# Reading the interface of a minibinder for ribosomal protein uL23

The target, large ribosomal subunit protein uL23 from Endomicrobium trichonymphae: MDIRNIIKRPIVTEKAVLMKEKSNKYTFVVDKSANKFQIKYAVETLFNVKVKSVHTSNCVGKSLKVGRYAAGYRSDWKKAIVKLGKGQEIQLADKV

The starting design, an 86-residue minibinder: SPPPSPAALRRMRRVLRAMGEDMDSMRDSMREVMGPGAGVEDVPDDADPADKNLSEDQMIDLLKEIGKDNPDLVNAFFAWYQRKYG

Modelled complex:
């Protein structure tokens, strides 16, 4: 697996933004097969920062269910919450 | 891609030894990612007893040094790591 494909995109929900501001924690969608060690390497390399800790969560995909009209099943996905070392920051791209 | 440098292979061996492994553990992943020319038999054995005590941060730092010039070697490491540890 290529390091460039481990970190898929930032999660920028209101909750995620609060964690960034209060705890210097950044949330990413990551490859489902990625583990904490691999995620730590990927973030440190891609953003040139020091990572203090990584927490991962396996998130269940959900279908949009309208009776028998469920159009598909969203796949399960993995998120990572990455705490950076003191004085470290990632500038998240909020552009397209 | 170019074959890994001897320095990159020595650094990788240090990481693997911290995990209780050796370069032979990665042989299949190196061949898969880097092609049949990625031999491990050409790497001098320079084991350092302190390698067993490398921290996670020290291993990451070694991997970052390897990845500057030899990203495919790091990709091979993580392909192997994923297969072994999930």
């Amino acid at each position: 697996m290529d390091i460039r494909n481990i970190i898929k995109r930032p999660i920028v929900t209101e909750k995620a933004v609060l964690m960034k501001e209060k705890s210097n924690k950044y949330t990413f969608v990551v490859d489902k097969s990625a583990n904490k060690f691999q995620i730590k390497y990927a973030v440190e390399t891609l953003f040139n920062v020091k990572v203090k800790s990584v927490h991962t969560s396996n998130c269940v995909g959900k279908s949009l269910k309208v009776g028998r009209y469920a159009a598909g099943y969203r796949s399960d996905w993995k998120k990572a919450i990455v705490k950076l070392g003191k004085g470290q920051e990632i500038q998240l791209a909020d552009k397209v | 891609s170019p074959p890994p440098s001897p320095a990159a292979l020595r650094r990788m061996r240090r990481v693997l030894r911290a995990m209780g492994e050796d370069m032979d553990s990665m042989r299949d992943s190196m061949r898969e990612v880097m092609g049949p020319g990625a031999g491990v038999e050409d790497v001098p054995d320079d084991a350092d007893p302190a390698d067993k005590n490398l921290s996670e941060d020290q291993m990451i730092d070694l991997l970052k040094e390897i990845g500057k010039d030899n990203p495919d070697l790091v990709n091979a490491f993580f392909a192997w790591y994923q297969r072994k540890y999930g």

The site combines a helical stretch of the target, bearing Phe37, Gln38, Lys40, Tyr41 and Glu44, with nearby loops and the N-terminal residues. The binder meets it with helices 4 and 5. Every structure and binding outcome here comes from a prediction model, not from measurement. Each mutant is compared with the parent sequence, meaning the best design so far.

## 1. M59Q/F78W

Problem: Binder Met59, in helix 4, grazes target Phe37, while Phe78, in helix 5, rests against the target's Phe37, Gln38 and Tyr41. What does M59Q/F78W do?

Solution: The mutant is predicted to bind more tightly and becomes the parent sequence. Gln59 settles against Phe37, and Trp78 keeps the old contacts while reaching target Ile3. The larger ring may cover more nonpolar surface, though either substitution could be responsible.

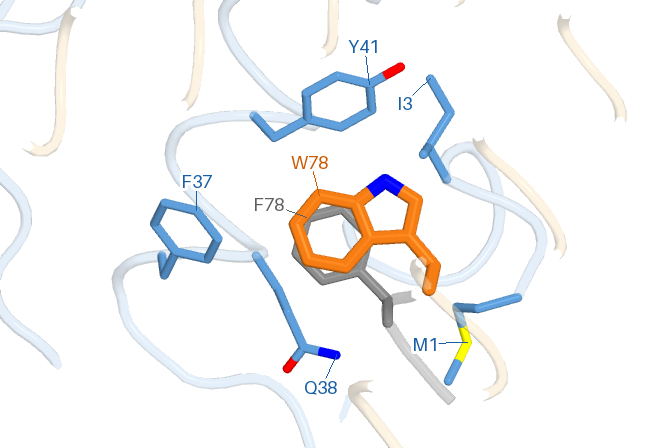
F78W beside target Ile3, Phe37, Gln38 and Tyr41, with the old side chain gray, the new one orange and the target blue. The close-ups each come from a single predicted structure, whose polar contacts are dashed; the text goes by what most predictions agree on, which may be fewer bonds.

## 2. E56A/K64Y

Problem: In binder helix 4, Glu56 touches target Phe37 and forms a salt bridge with target Lys40. Lys64 lies along target Tyr41 and pairs with target Glu44. How does E56A/K64Y fare?

Solution: It is predicted to bind much more weakly, and no reliable complex emerges. Neither new side chain can form a salt bridge, but their separate effects are unknown.

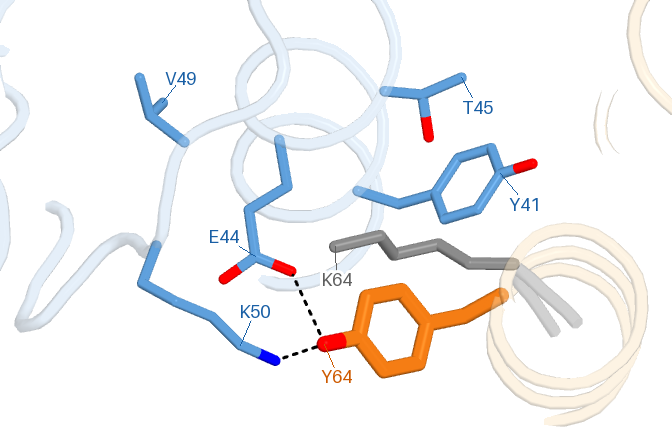
K64Y with target Tyr41, Glu44 and Lys50.

## 3. L63F

Problem: Binder Leu63, in helix 4, contacts target Phe37 and Tyr41. What happens when L63F offers them an aromatic neighbor?

Solution: Much weaker binding is predicted, with the binder's placement uncertain. A rigid ring may not fit where leucine does.

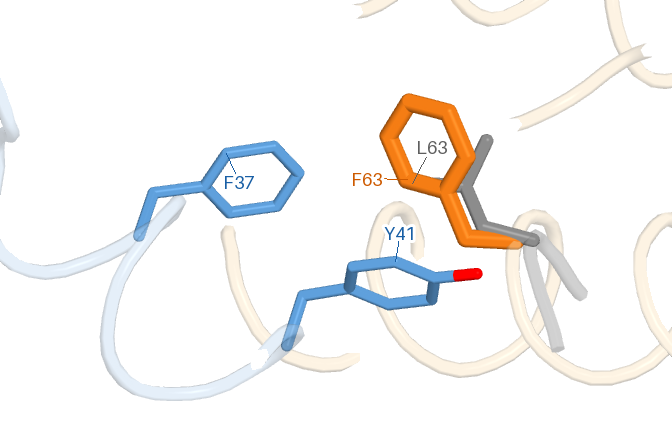
L63F near target Phe37 and Tyr41.

## 4. L63Y

Problem: L63Y puts a hydroxyl-bearing ring between the same two target aromatics. How does it compare with leucine?

Solution: This mutant is also predicted to bind far more weakly and has no dependable docking. The two results suggest that ring bulk is the obstacle, with or without a hydroxyl.

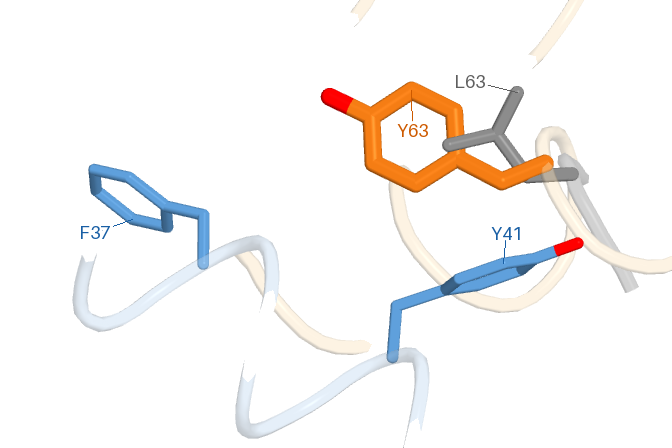
L63Y near target Phe37 and Tyr41.

## 5. I60L/D61H

Problem: In binder helix 4, Ile60 touches target Phe37, Lys40 and Tyr41. Asp61 pairs with target Lys50 but sits near the like-charged target Glu44. What follows from I60L/D61H?

Solution: The pair is predicted to bind more weakly. Leu60 keeps the same neighbors, whereas His61 makes no lasting contact. The lost salt bridge or leucine's different shape could account for it.

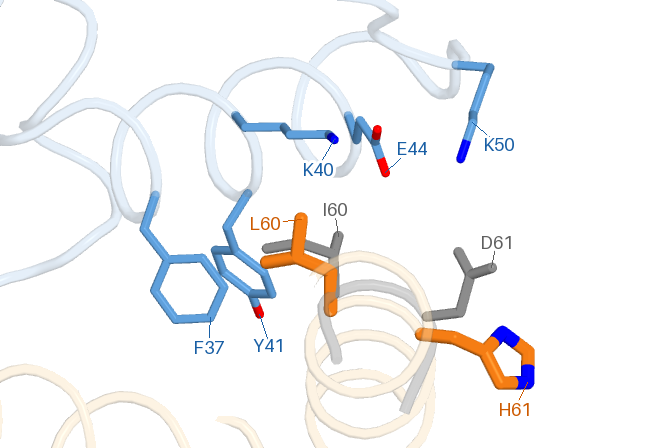
I60L/D61H with target Phe37, Lys40, Tyr41, Glu44 and Lys50.

## 6. V74F

Problem: Binder Val74, in helix 5, leans on target Tyr41. What does the larger nonpolar side chain of V74F bring?

Solution: The model predicts much weaker binding and cannot place the binder with confidence. A ring here may crowd Tyr41.

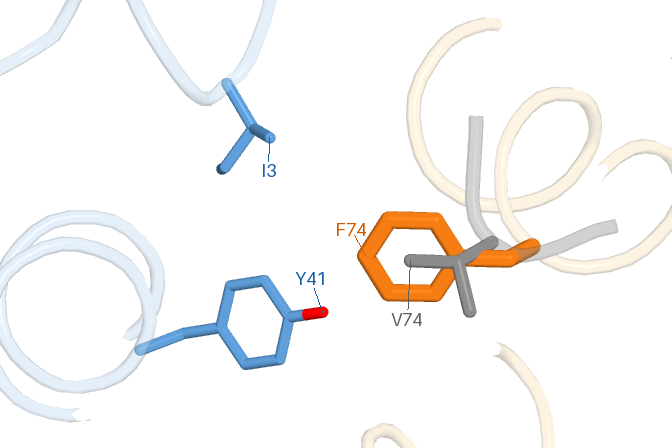
V74F beside target Ile3 and Tyr41.

## 7. I60V/Q82K

Problem: Binder Ile60 covers target Phe37, Lys40 and Tyr41. Gln82, in helix 5, touches target Met1 and hydrogen-bonds to target Ser33 and Gln38. Does I60V/Q82K matter?

Solution: Predicted binding is about the same, so the parent sequence stays. Val60, β-branched like isoleucine, retains all three neighbors, and Lys82 holds Met1 and Ser33. Losing the Gln38 bond and binder Glu56's salt bridge seems tolerable.

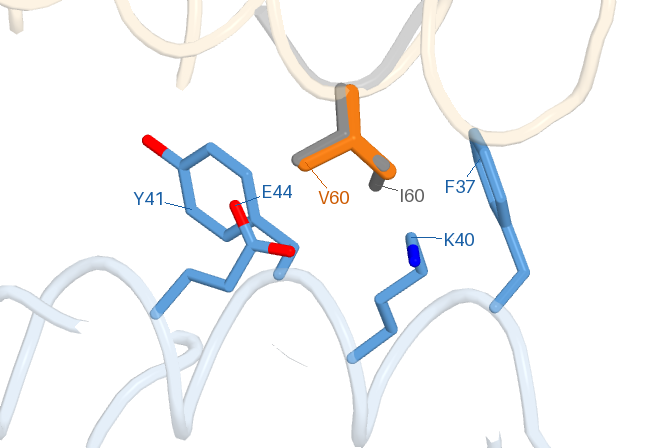
I60V with target Phe37, Lys40 and Tyr41.

## 8. K64Y/Y81F

Problem: Binder Lys64 pairs with target Glu44. Tyr81, in helix 5, hydrogen-bonds to target Asn35 and lies against target Phe37 and Gln38. What is expected of K64Y/Y81F?

Solution: It is predicted to bind much more weakly, without a trustworthy arrangement. K64Y has now appeared in two such mutants, which casts suspicion on it, but the missing hydroxyl at 81 may also contribute.

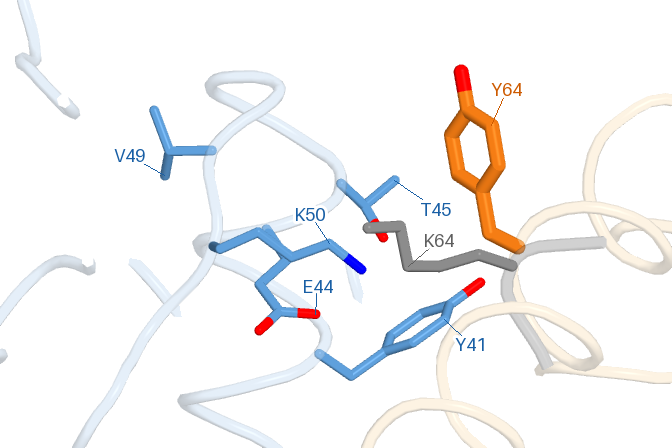
K64Y among target Tyr41, Glu44, Thr45 and Lys50.

## 9. G67D/N75R

Problem: In the parent sequence, neither Gly67 in helix 4 nor Asn75 in helix 5 steadily touches the target. What does adding charges through G67D/N75R do?

Solution: Tighter binding is predicted, and both substitutions carry forward. Asp67 hydrogen-bonds to target Tyr41, while Arg75 finds no steady partner. The new bond is a plausible cause, although aspartate is not tested alone.

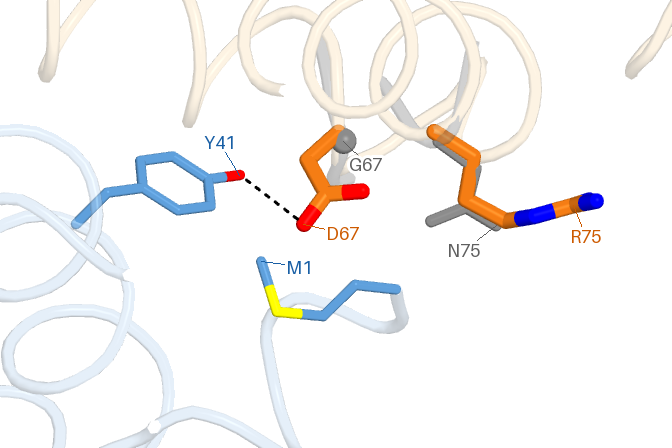
G67D/N75R with target Met1 and Tyr41.

## 10. I60Q/Q82N

Problem: Binder Ile60 sits against target Phe37, Lys40 and Tyr41, and Gln82 reaches target Met1 and Gln38. Where does I60Q/Q82N lead?

Solution: The mutant is predicted to bind more weakly. Gln60 adds hydrogen bonds to the target backbone, but the shorter Asn82 only skims its neighbors. Burying an amide in place of isoleucine may cost more than those bonds return, or the lost reach may matter.

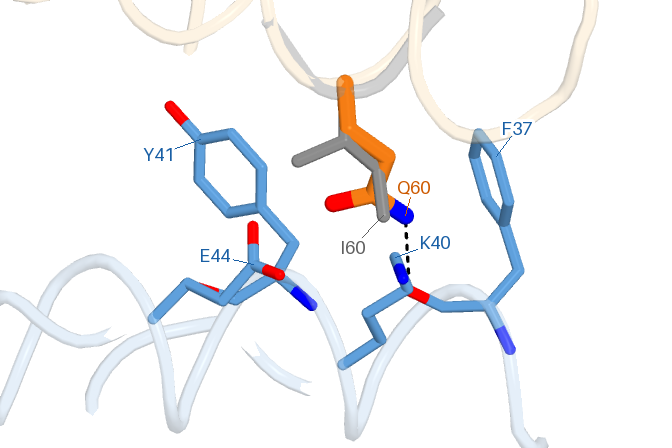
I60Q beside target Phe37, Lys40 and Tyr41.

## 11. E56S/Y81D

Problem: Binder Glu56 pairs with target Lys40, and Tyr81 spans target Asn35, Phe37 and Gln38. How do the shorter side chains of E56S/Y81D perform?

Solution: Far weaker binding is predicted. Ser56 hydrogen-bonds to Lys40, and Asp81 to Asn35 and Gln38, yet the ring's packing is gone. Polar bonds probably cannot replace that surface, though the lost salt bridge could share the blame.

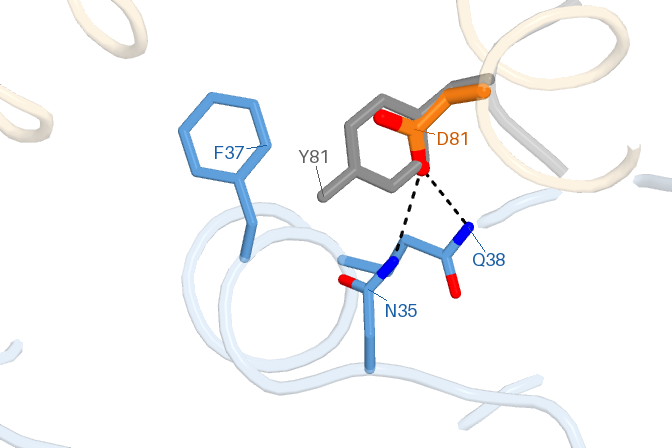
Y81D with target Asn35, Phe37 and Gln38.

## 12. V74E

Problem: Binder Val74 now only brushes target Tyr41. What happens when V74E places an acid there?

Solution: It is predicted to bind more tightly and becomes the parent sequence. Glu74 forms a salt bridge with target Arg4 and both touches and hydrogen-bonds to Tyr41, while binder Asp67 gives up its Tyr41 bond. Binder Arg75 now pairs with target Asp2. A flexible acid apparently suits this charged edge in a way phenylalanine does not.

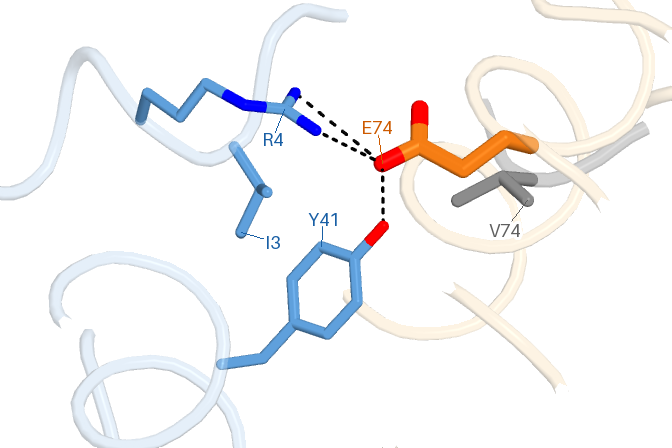
V74E with target Ile3, Arg4 and Tyr41.

## 13. Y81M

Problem: Binder Tyr81 bonds to target Asn35 and covers target Phe37 and Gln38. Can the flexible, nonpolar side chain of Y81M stand in?

Solution: The prediction is for much weaker binding. Met81 touches only Phe37, and binder Arg75 loses its salt bridge. Nonpolar character alone seems insufficient here.

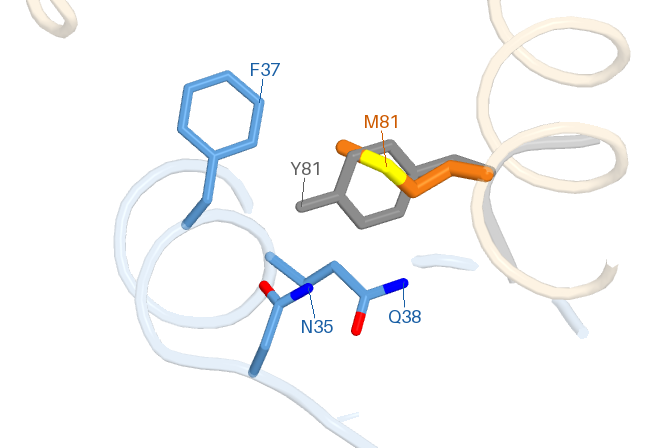
Y81M near target Asn35, Phe37 and Gln38.

## 14. D57G/E74P

Problem: Binder Asp57, in helix 4, pairs with target Lys40, and Glu74 engages target Arg4 and Tyr41. What does D57G/E74P change?

Solution: This mutant is predicted to bind far more weakly. Both salt bridges vanish, leaving only glancing contacts. Glycine and proline also tend to destabilize helices, so either substitution could do harm in two ways.

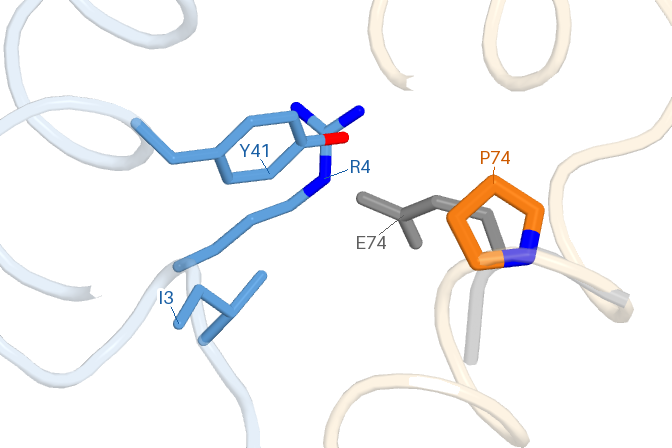
E74P beside target Ile3, Arg4 and Tyr41.

## 15. E56I

Problem: Binder Glu56 lies against target Phe37 and Lys40, forming a salt bridge with the latter. What is the effect of E56I?

Solution: Predicted binding is essentially unchanged, and Glu56 stays. Ile56 touches both residues without the charge. That bridge appears dispensable when packing remains, perhaps because binder Asp57 also pairs with Lys40.

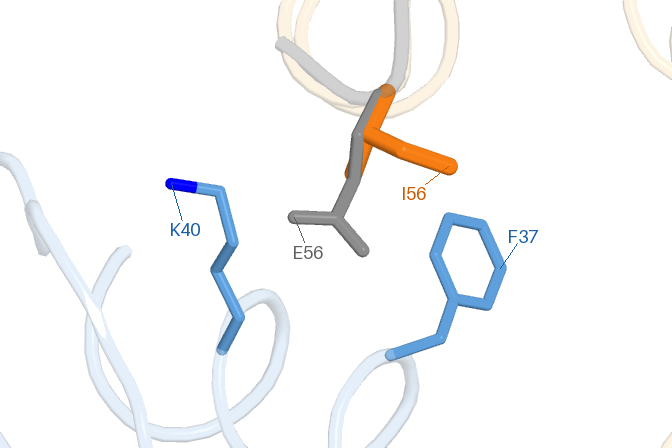
E56I with target Phe37 and Lys40.

## 16. D57Y/A79V

Problem: Binder Asp57 pairs with target Lys40 close to target Glu44, and Ala79, in helix 5, grazes target Met1. How does D57Y/A79V fare?

Solution: Much weaker binding is predicted, and the docking is unresolved. Removing the acid at 57 again accompanies a large drop, but added bulk at either position could be the cause.

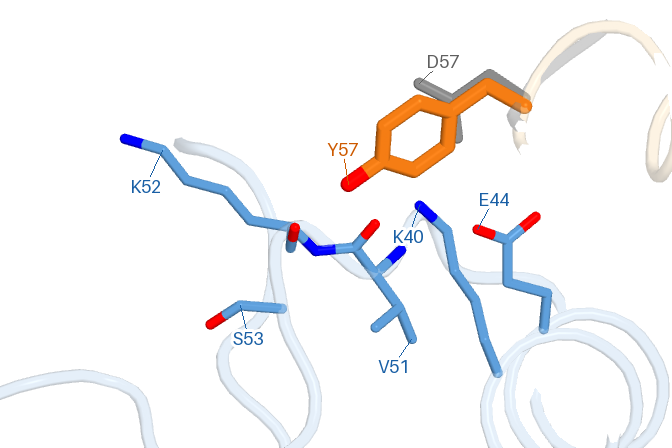
D57Y, laid onto the parent sequence's pose, near target Lys40 and Glu44.

## 17. S55T/R75K

Problem: Binder Ser55, in a loop, has no steady target partner. Arg75 pairs with target Asp2, near the like-charged target Arg4. What comes of S55T/R75K?

Solution: The two designs are predicted to bind about equally, and the parent sequence is kept. Thr55 remains uninvolved, and Lys75 merely brushes target Met1, suggesting that the Asp2 bridge contributes little.

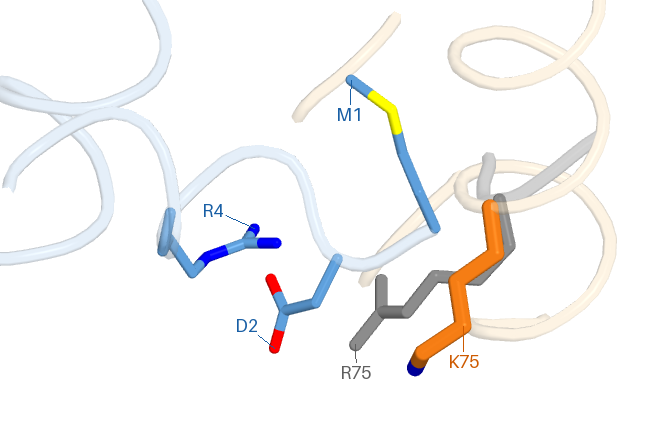
R75K with target Met1, Asp2 and Arg4.

## 18. Y81Q

Problem: Binder Tyr81 offers target Asn35 a hydrogen bond and target Phe37 and Gln38 a ring. What does the amide of Y81Q offer?

Solution: The mutant is predicted to bind more weakly, with Gln81 scarcely reaching Gln38. Tyrosine's combination of ring and hydroxyl seems hard to replace, though the contacts do not explain why glutamine costs less than methionine.

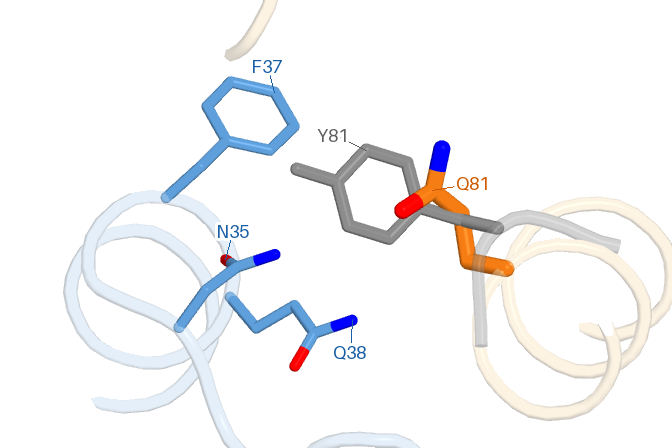
Y81Q near target Asn35, Phe37 and Gln38.

## 19. D67E/E74R

Problem: Binder Asp67 and Glu74 both now pair with target Arg4, and Glu74 also bonds to target Tyr41. What results from D67E/E74R?

Solution: Binding is predicted to be far weaker. Both salt bridges disappear, and the new side chains only skim the target. Repulsion between Arg74 and Arg4 is a likely cause, although the longer Glu67 may contribute.

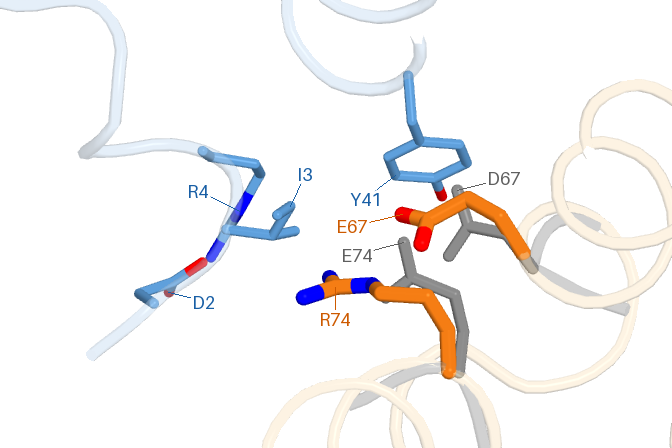
D67E/E74R with target Asp2, Ile3, Arg4 and Tyr41.

## What this target wants from a binder

The best design is mutant 12, which carries M59Q/G67D/V74E/N75R/F78W and is predicted to bind much more tightly than the start, with a confidently modelled interface.

Its sequence: SPPPSPAALRRMRRVLRAMGEDMDSMRDSMREVMGPGAGVEDVPDDADPADKNLSEDQQIDLLKEIDKDNPDLERAFWAWYQRKYG

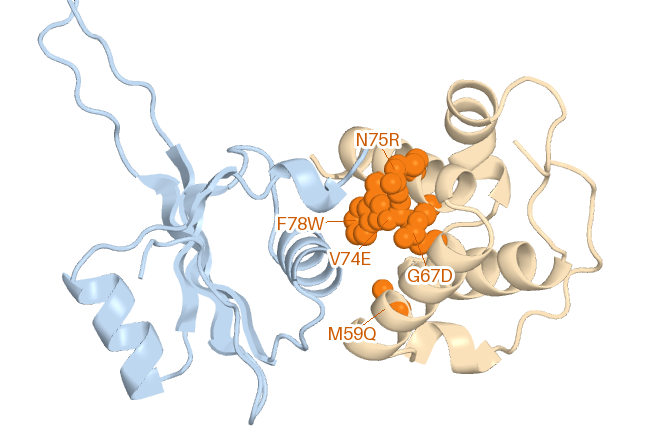
The final complex, with the target pale blue, the binder pale orange and side chains that differ from the start as orange spheres.

The predictions favor a closely fitted cover for target Phe37 and Tyr41. On the binder, that means a β-branched nonpolar residue at 60, leucine at 63, and tryptophan at 78, though the last is tested only alongside Gln59. Position 81 favors tyrosine, which joins packing to a hydrogen bond with target Asn35.

Around this center, the predictions favor complementary charges. The clearest case is binder Glu74, which shares target Arg4 with Asp67. Paired substitutions also support keeping binder Asp57, Asp61 and Lys64 opposite target Lys40, Lys50 and Glu44, respectively. Binder positions 56 and 75 can give up their salt bridges at little predicted cost.

The changes to avoid are aromatic rings at 63 and 74 and loss of the ring at 81. On less direct evidence, the predictions also disfavor tyrosine at 57 or 64, and proline or arginine at 74.